The target is a DUF2190 family protein.

Target sequence: MATRETFTAGQVLTAAEMTNVATAMVAINAQTGTTYTTVLSDDGKLVTCDNASAIALTIPPNSSVAYGIGTQINIMQLGAGTVTITAGAGVTLRSDGSKLKTNAQYAVATCCKIATDTWVVVGNLKA

Starting binder sequence: SEGKVLSIDASGLSDEETLEKVREALRENGLDPEEIVSMRPFEVRGRRFLMITFIKDVVAVFLN

Computed backbone of the complex, before any changes:
């Protein structure tokens, strides 16, 4: 279970306080297939996508998975295969320059739900 | 969006020294450390990372 550490002005950080930051690690959902559709429990997790071939990661519509507004799902390309963040039926994905593919191995992106069927995608992405 | 994973050499550094090197690496890559929303550690394949979130961006920093 992750715990949030609170710091005050002038406080000297202890080893225990740095350990608390480290123990607030993001939970990992490790995926190895060439397709994956995110699920409700992916909220706040890092989905690692580990395959040598291209991977399609799908964000489902609200009618299939009713994520709360503000849900963040983090994606990492762990293997050599590029991850394409893919809109489920009726889903709008918005990104700078319409970039929806991970840019390189270990690239990270975050999908943030901003409306019922609209998500913004940010991170280390390419077209 | 340059396609690089940021990396720092954290060997032998205190946690405070490590965080300062992270901040320097962010600045060198056009990211403002004052705009950090969160930093969350994780480990994959025996490699330690920080996932650092900003309002309009997210990066992984490899801690070697």
């Amino acid at each position: 279970m992750a715990t949030r550490e609170t710091f005050t002005a002038g406080q000297v950080l202890t080893a225990a306080e740095m350990t608390n930051v480290a123990t607030a690690m993001v939970a990992i959902n490790a995926q190895t297939g060439t397709t994956y559709t995110t699920v409700l429990s992916d909220d706040g997790k890092l989905v690692t996508c580990d395959n040598a071939s291209a991977i399609a990661l799908t964000i489902p519509p609200n009618s299939s998975v009713a994520y709360g507004i503000g849900t963040q799902i983090n994606i990492m390309q762990l293997g050599a295969g590029t991850v394409t963040i893919t809109a489920g039926a009726g889903v709008t994905l918005r990104s700078d320059g319409s970039k929806l593919k991970t840019n390189a191995q270990y690239a990270v992106a975050t999908c943030c739900k901003i409306a019922t069927d609209t998500w913004v995608v940010v991170g280390n992405l390419k077209a | 969006s340059e396609g690089k994973v940021l990396s720092i050499d954290a060997s032998g550094l205190s946690d405070e020294e490590t965080l300062e090197k992270v901040r320097e690496a962010l600045r060198e890559n056009g990211l403002d450390p004052e705009e950090i929303v969160s930093m969350r550690p994780f480990e994959v394949r025996g490699r330690r990372f920080l996932m650092i979130t900003f309002i309009k961006d997210v990066v992984a920093v490899f801690l070697n």

Every structure and binding effect here is computed rather than measured, so even the plausible ones remain predictions.

Does changing the binder's arginine 23 to lysine, threonine 53 to arginine and valine 58 to serine damage the interface?

Result: No, it likely benefits binding. Lys23, in the binder's helix, gains a hydrogen bond to the backbone of target Leu13. In the third strand, Thr53 has no steady contact, but the longer Arg53 hydrogen-bonds to target Gln72 and rests against Thr110. In the fourth, Ser58 trades valine's packing on target Val108 for a hydrogen bond to Thr110. Better pairing of polar groups may explain the shared gain. All three replacements enter the baseline, the best design so far.

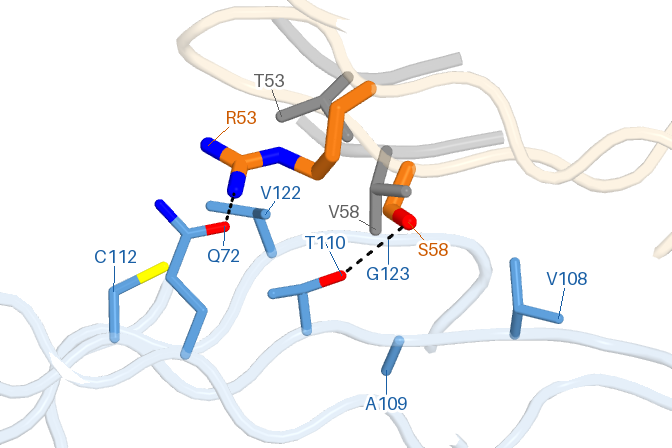
Valine 58 to serine and threonine 53 to arginine near target Gln72, Val108 and Thr110, with old side chains gray, new ones orange and target residues blue. The close-ups each come from a single predicted structure, whose polar contacts are dashed; a bond that most other predictions lack is treated as absent in the text.

Do glutamate 34 to proline and methionine 39 to isoleucine leave binding increased, decreased or unchanged?

Result: Decreased, by prediction. In a binder loop, Glu34 only grazes the target, while Pro34 packs against target Gly10 and forms a backbone hydrogen bond with it. Ile39, in the second strand, meets target Leu13 and Val21 just as methionine does. These contacts don't explain the decline, and the baseline stays.

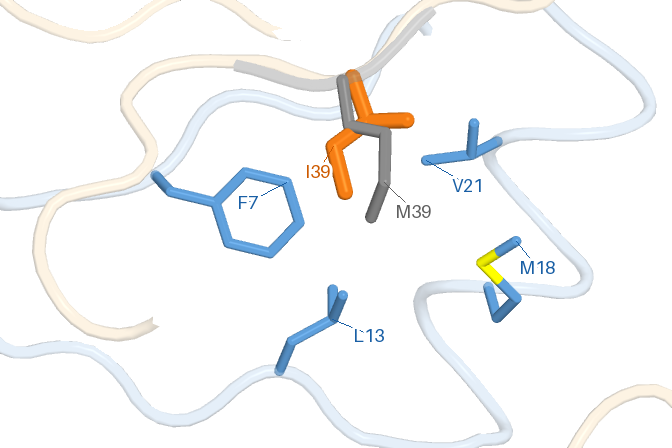
Methionine 39 to isoleucine beside target Phe7, Leu13, Met18 and Val21.

Up, down or flat: where do aspartate 15 to tyrosine and phenylalanine 42 to isoleucine send binding?

Result: Sharply down in the prediction, with no reliable docking arrangement. The baseline's Phe42, in the second strand, lies against target Leu46 and Met76, a greasy patch that a smaller, branched side chain may cover poorly. Tyrosine could also crowd the helix position where Asp15 skims target Ala15, Met18 and Thr19.

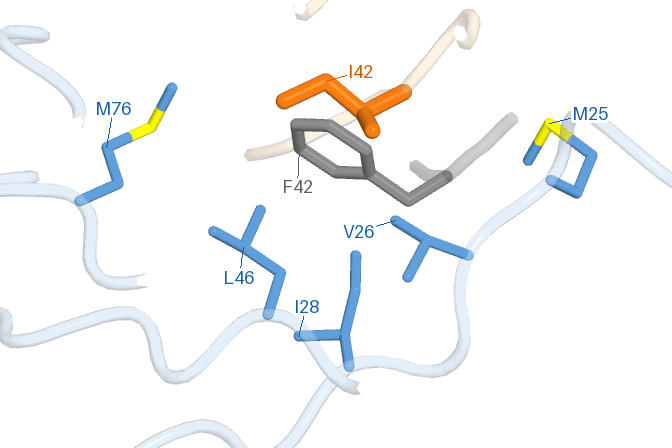
Phenylalanine 42 to isoleucine among target Val26, Ile28, Leu46 and Met76.

Can I order arginine 47 to tryptophan with arginine 53 to tyrosine without worrying about losing binding?

Result: No, binding likely drops steeply, and the mutant cannot be placed with confidence. Both arginines sit in the binder's third strand, where Arg47 hydrogen-bonds to target Tyr106 and Arg53 to Gln72. Stiff aromatic rings may be unable to reproduce the reach of these flexible donors.

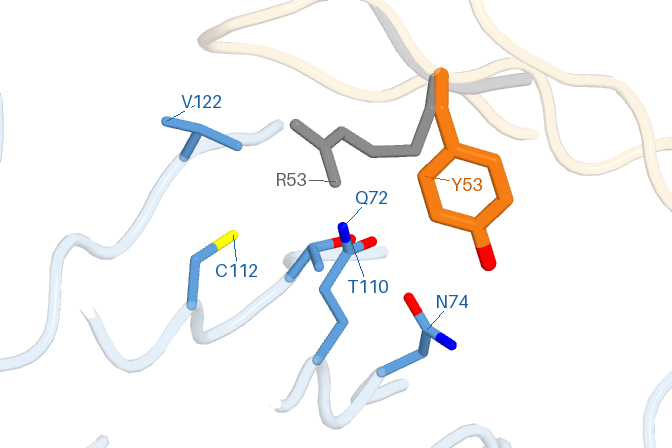
Arginine 53 to tyrosine, overlaid on the baseline's pose, near target Gln72 and Thr110.

Is the interface harmed by lysine 4 to glycine together with valine 5 to serine?

Result: No, predicted binding improves greatly. In the binder's opening loop, Gly4 keeps lysine's backbone hydrogen bond to target Asn124 and adds one to the backbone of Gln105. Ser5 gives up most of valine's contact with target Tyr106, and binder Phe42 picks up target Ile28. Smaller residues may let the loop bring its backbone closer, though neither is tested alone. Both join the baseline.

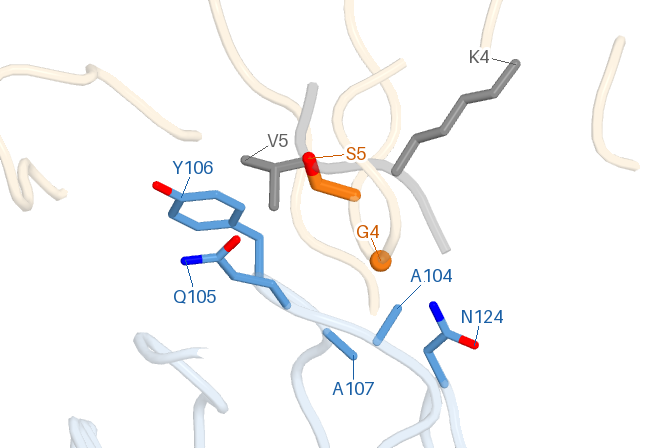
Lysine 4 to glycine and valine 5 to serine beside target Gln105, Tyr106 and Asn124.

How would you classify binding after methionine 39 to valine and alanine 60 to serine: increased, decreased or unchanged?

Result: Decreased, as modelled. Met39 has no steady contact in this baseline, whereas Val39 packs against target Phe7, Leu13 and Val21. In the fourth strand, Ser60 keeps alanine's contact with target Val108 and adds a hydrogen bond to the Tyr106 backbone. Burying a hydroxyl beside valine may carry a cost, but the contacts alone don't account for the loss.

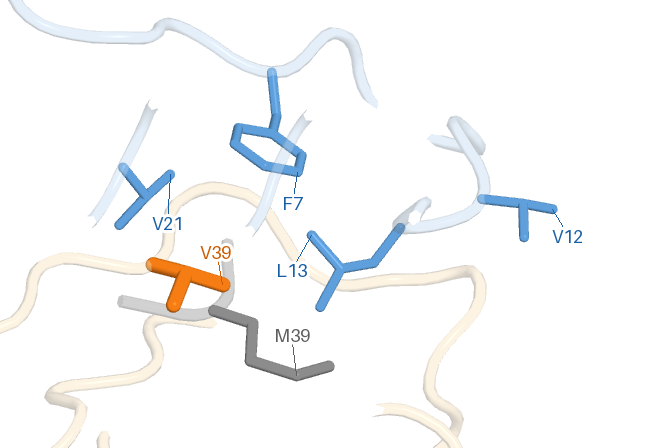
Methionine 39 to valine near target Phe7, Val12, Leu13 and Val21.

Does binding go up, down or stay flat with serine 5 to isoleucine and glutamate 34 to lysine?

Result: Far down, according to the prediction. Ile5 restores packing against target Tyr106, and Lys34 reaches target Gly10 where glutamate has no steady partner. However, binder Gly4 loses its backbone hydrogen bond with target Gln105. This suggests that close backbone pairing is worth more here than a hydrophobic side chain at position 5.

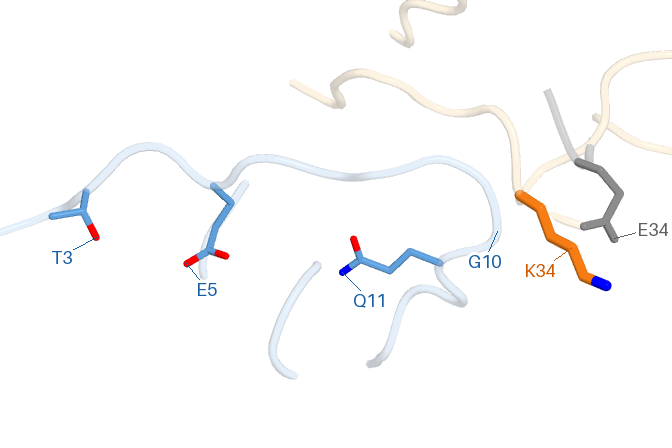
Glutamate 34 to lysine near target Thr3, Glu5, Gly10 and Gln11.

Can I order methionine 39 to valine with methionine 51 to leucine and expect to keep binding?

Result: Yes, binding should improve. Leu51, in the third strand, keeps methionine's contact with target Asn74 and swaps Val26 for Val108, a natural partner for a compact hydrophobic side chain. Val39 only brushes target Leu13, while binder Glu34 settles against target Val12. Since Val39 also appears in a losing mutant, leucine is the more tempting explanation, but it is not isolated. Both replacements are carried forward.

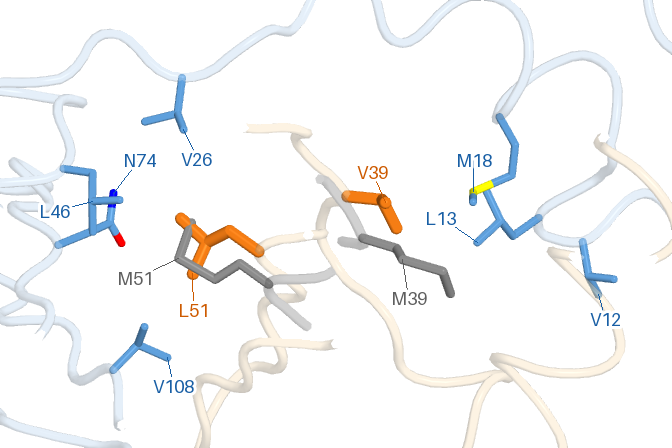
Methionine 51 to leucine and methionine 39 to valine with target Leu13, Val26, Asn74 and Val108.

Would threonine 18 to isoleucine plus aspartate 57 to asparagine damage the interface?

Result: Yes, binding likely suffers. Helix position 18 has no steady contact either way, and fourth-strand Asn57, like aspartate, merely skims the target around Val122 and Gly123. Yet the binder shifts. Its Ser5 and Phe62 move against target Tyr106, while Glu16, Lys23 and Glu34 let go of target Ala15, Leu13 and Val12, respectively. Peripheral replacements can apparently disturb distant contacts.

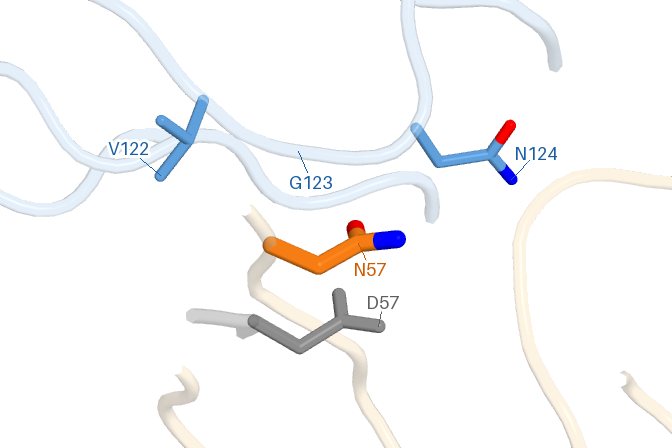
Aspartate 57 to asparagine beside target Val122, Gly123 and Asn124.

With serine 5 to aspartate and leucine 19 to methionine, is binding increased, decreased or unchanged?

Result: The prediction is a decrease. From the binder's helix, Leu19 covers target Leu13, Thr14, Ala15 and Met18, but Met19 retains only Leu13 and Met18. Asp5 presses against target Tyr106, and binder Arg40 loses its hydrogen bonds to the backbone of target Ala24 and Met25. Small gains elsewhere don't appear to compensate. Leucine's branched shape may fit this patch better.

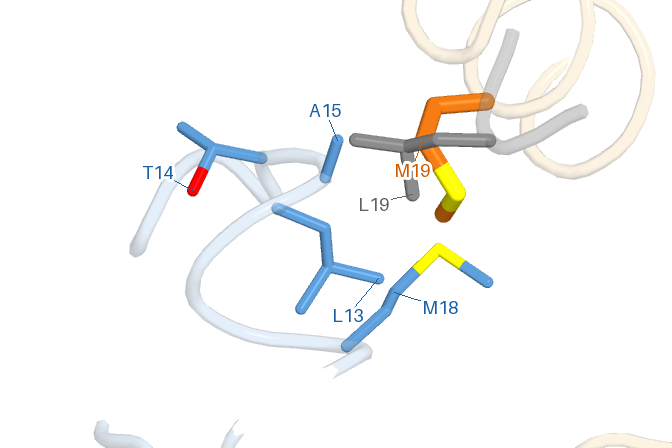
Leucine 19 to methionine against target Leu13, Thr14, Ala15 and Met18.

Up, down or flat: what follows from arginine 40 to isoleucine and valine 44 to methionine?

Result: Down by a wide predicted margin, with no dependable pose. In the baseline's second strand, Arg40 hydrogen-bonds to the backbone of target Ala24, Met25 and Gly44, something isoleucine's side chain cannot do. That is a plausible cause, although methionine may also spoil the fit of Val44 against target Leu78.

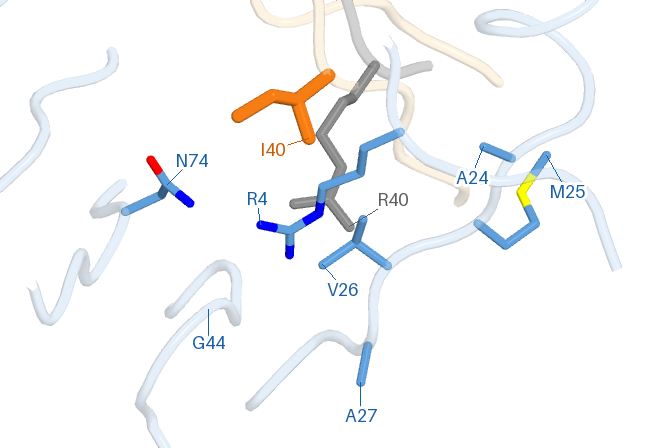
Arginine 40 to isoleucine near target Ala24, Met25, Val26 and Gly44.

Can I order glutamate 16 to serine with arginine 53 to proline without risking binding?

Result: No, binding likely drops. Ser16 loses glutamate's contact with target Ala15, and nearby in the helix, Lys23 loses its bond to target Leu13. Pro53 cannot make arginine's hydrogen bond to target Gln72 and scarcely reaches Thr110. Proline also lacks the backbone hydrogen used in strand pairing, so the binder's own sheet may suffer.

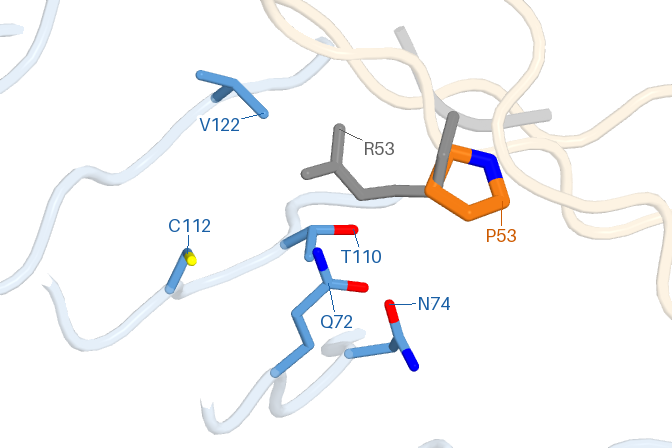
Arginine 53 to proline near target Gln72, Asn74 and Thr110.

Does the interface suffer from aspartate 15 to isoleucine and arginine 45 to methionine?

Result: Yes, predicted binding falls heavily. Arg45, in the loop between the second and third strands, forms a salt bridge with target Asp50 and a hydrogen bond to the Leu78 backbone. Met45 preserves only the packing on Leu78. Ile15 likewise trades aspartate's hydrogen bond to target Thr19 for nonpolar contact. Packing seems a poor substitute for these polar links.

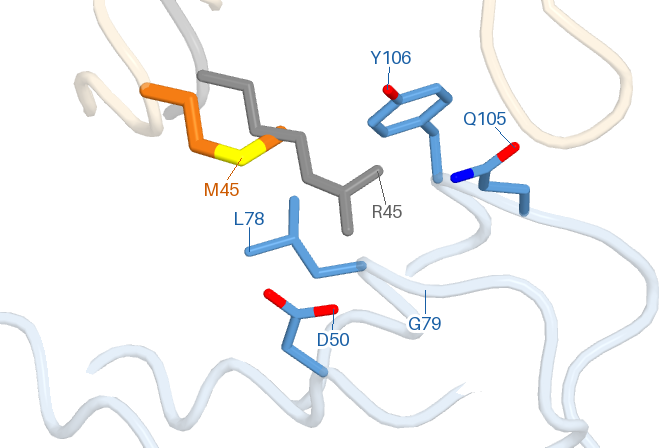
Arginine 45 to methionine beside target Asp50, Leu78 and Gly79.

Increased, decreased or unchanged: how does binding respond to leucine 51 to glutamine and arginine 53 to tyrosine?

Result: Greatly decreased in the prediction, and the binder's placement becomes uncertain. Glutamine puts a polar amide where Leu51 meets target Val108, and tyrosine removes the arginine that bonds to target Gln72. Both Tyr53 mutants fare badly, which casts suspicion on that replacement, but each carries another change.

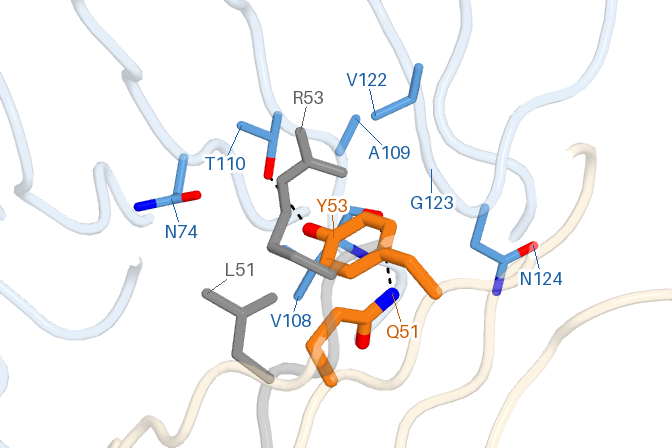
Arginine 53 to tyrosine and leucine 51 to glutamine near target Asn74, Val108 and Thr110.

Is binding up, down or flat after serine 58 to arginine and valine 59 to phenylalanine?

Result: Steeply down, as computed, with no trustworthy complex. In the baseline's fourth strand, little Ser58 tucks against target Ala109 and hydrogen-bonds to Thr110, while Val59 lightly touches Val108. Much larger side chains may simply not fit where the binder lies so close to the target's strand.

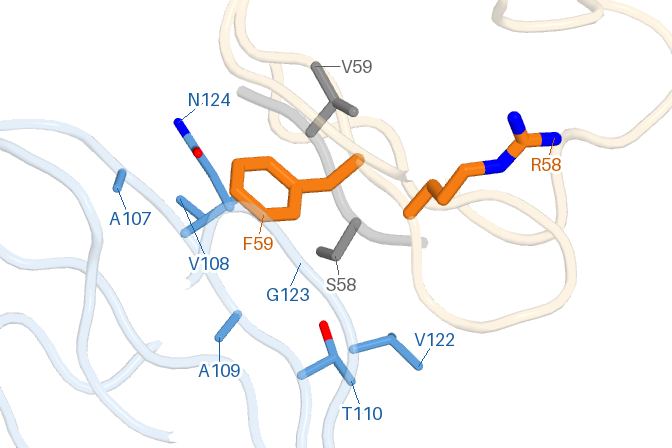
Valine 59 to phenylalanine and serine 58 to arginine, overlaid on the baseline's pose, by target Val108, Ala109 and Thr110.

Can I order glutamate 16 to proline with leucine 50 to phenylalanine and count on keeping binding?

Result: No, expect a large loss, since no convincing pose emerges. The baseline's Glu16 rests on target Ala15, and third-strand Leu50 hardly reaches target Met18. Such modest contacts explain little. Proline could distort the binder's helix, or phenylalanine could crowd its surroundings.

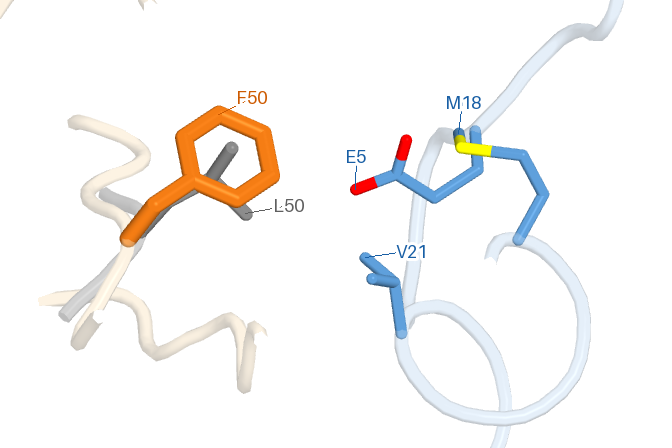
Leucine 50 to phenylalanine near target Glu5, Met18 and Val21.

Do valine 39 to isoleucine and alanine 60 to phenylalanine damage the interface?

Result: Yes, binding likely suffers badly, and the mutant has no well-defined placement. Isoleucine adds a single carbon where Val39 grazes target Leu13. Phenylalanine adds a whole ring where Ala60 already meets target Val108, making a clash there the likelier cause, though not a proven one.

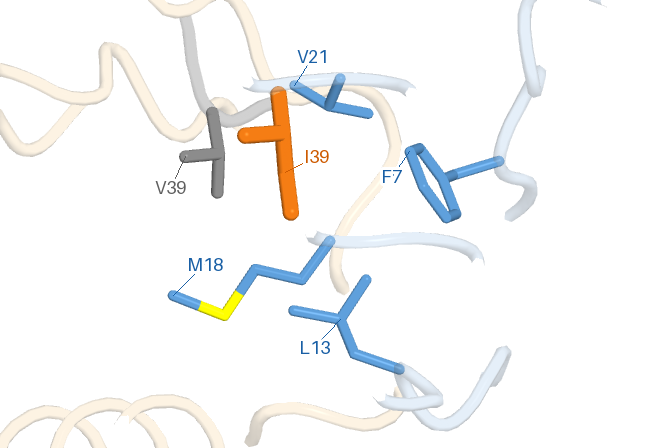
Valine 39 to isoleucine beside target Phe7, Leu13, Met18 and Val21.

The best design overall is the baseline carrying Gly4, Ser5, Lys23, Val39, Leu51, Arg53 and Ser58. It is predicted to bind far better than the starting binder, through a confidently modelled interface.

Final binder sequence: SEGGSLSIDASGLSDEETLEKVKEALRENGLDPEEIVSVRPFEVRGRRFLLIRFIKDSVAVFLN

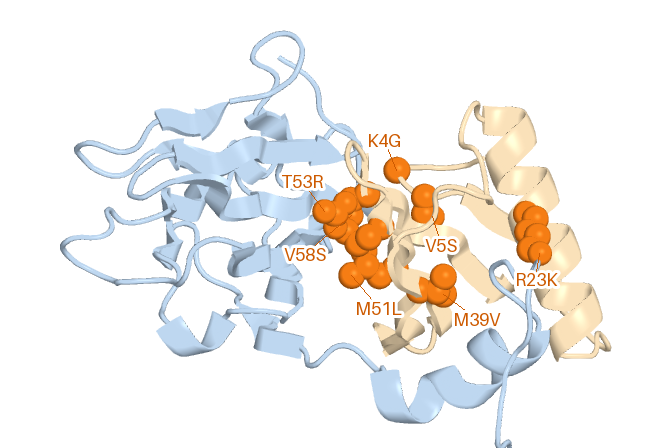
The final complex, with the target pale blue, the binder pale orange and side chains that differ from the start shown as orange spheres.

The predictions favor a hydrophobic center surrounded by well-placed polar groups, though replacements made together leave individual credit uncertain. In the center, binder Phe42 covers target Val26, Ile28, Leu46 and Met76, Phe49 meets Met76 and Tyr106, and Leu51 meets Val108. Binder Pro41 pairs its backbone with target Val26, and Leu19 packs on the stretch from target Leu13 to Met18.

Around this center, the predictions favor long hydrogen-bond donors on the binder: Arg40 for the target's backbone, Arg45 for target Asp50, Arg53 for target Gln72 and Lys23 for the backbone of target Leu13. Where the chains run close, they favor small binder residues, with Gly4 and Ser5 beside target Gln105, Ser58 at Thr110 and Ala60 at Val108.

They discourage swapping those arginines for nonpolar or aromatic residues, adding bulk at binder positions 5 and 58 to 60, and introducing proline into the helix or third strand. Extra contacts alone are a poor guide, since several mutants gain them and are still predicted to bind less well.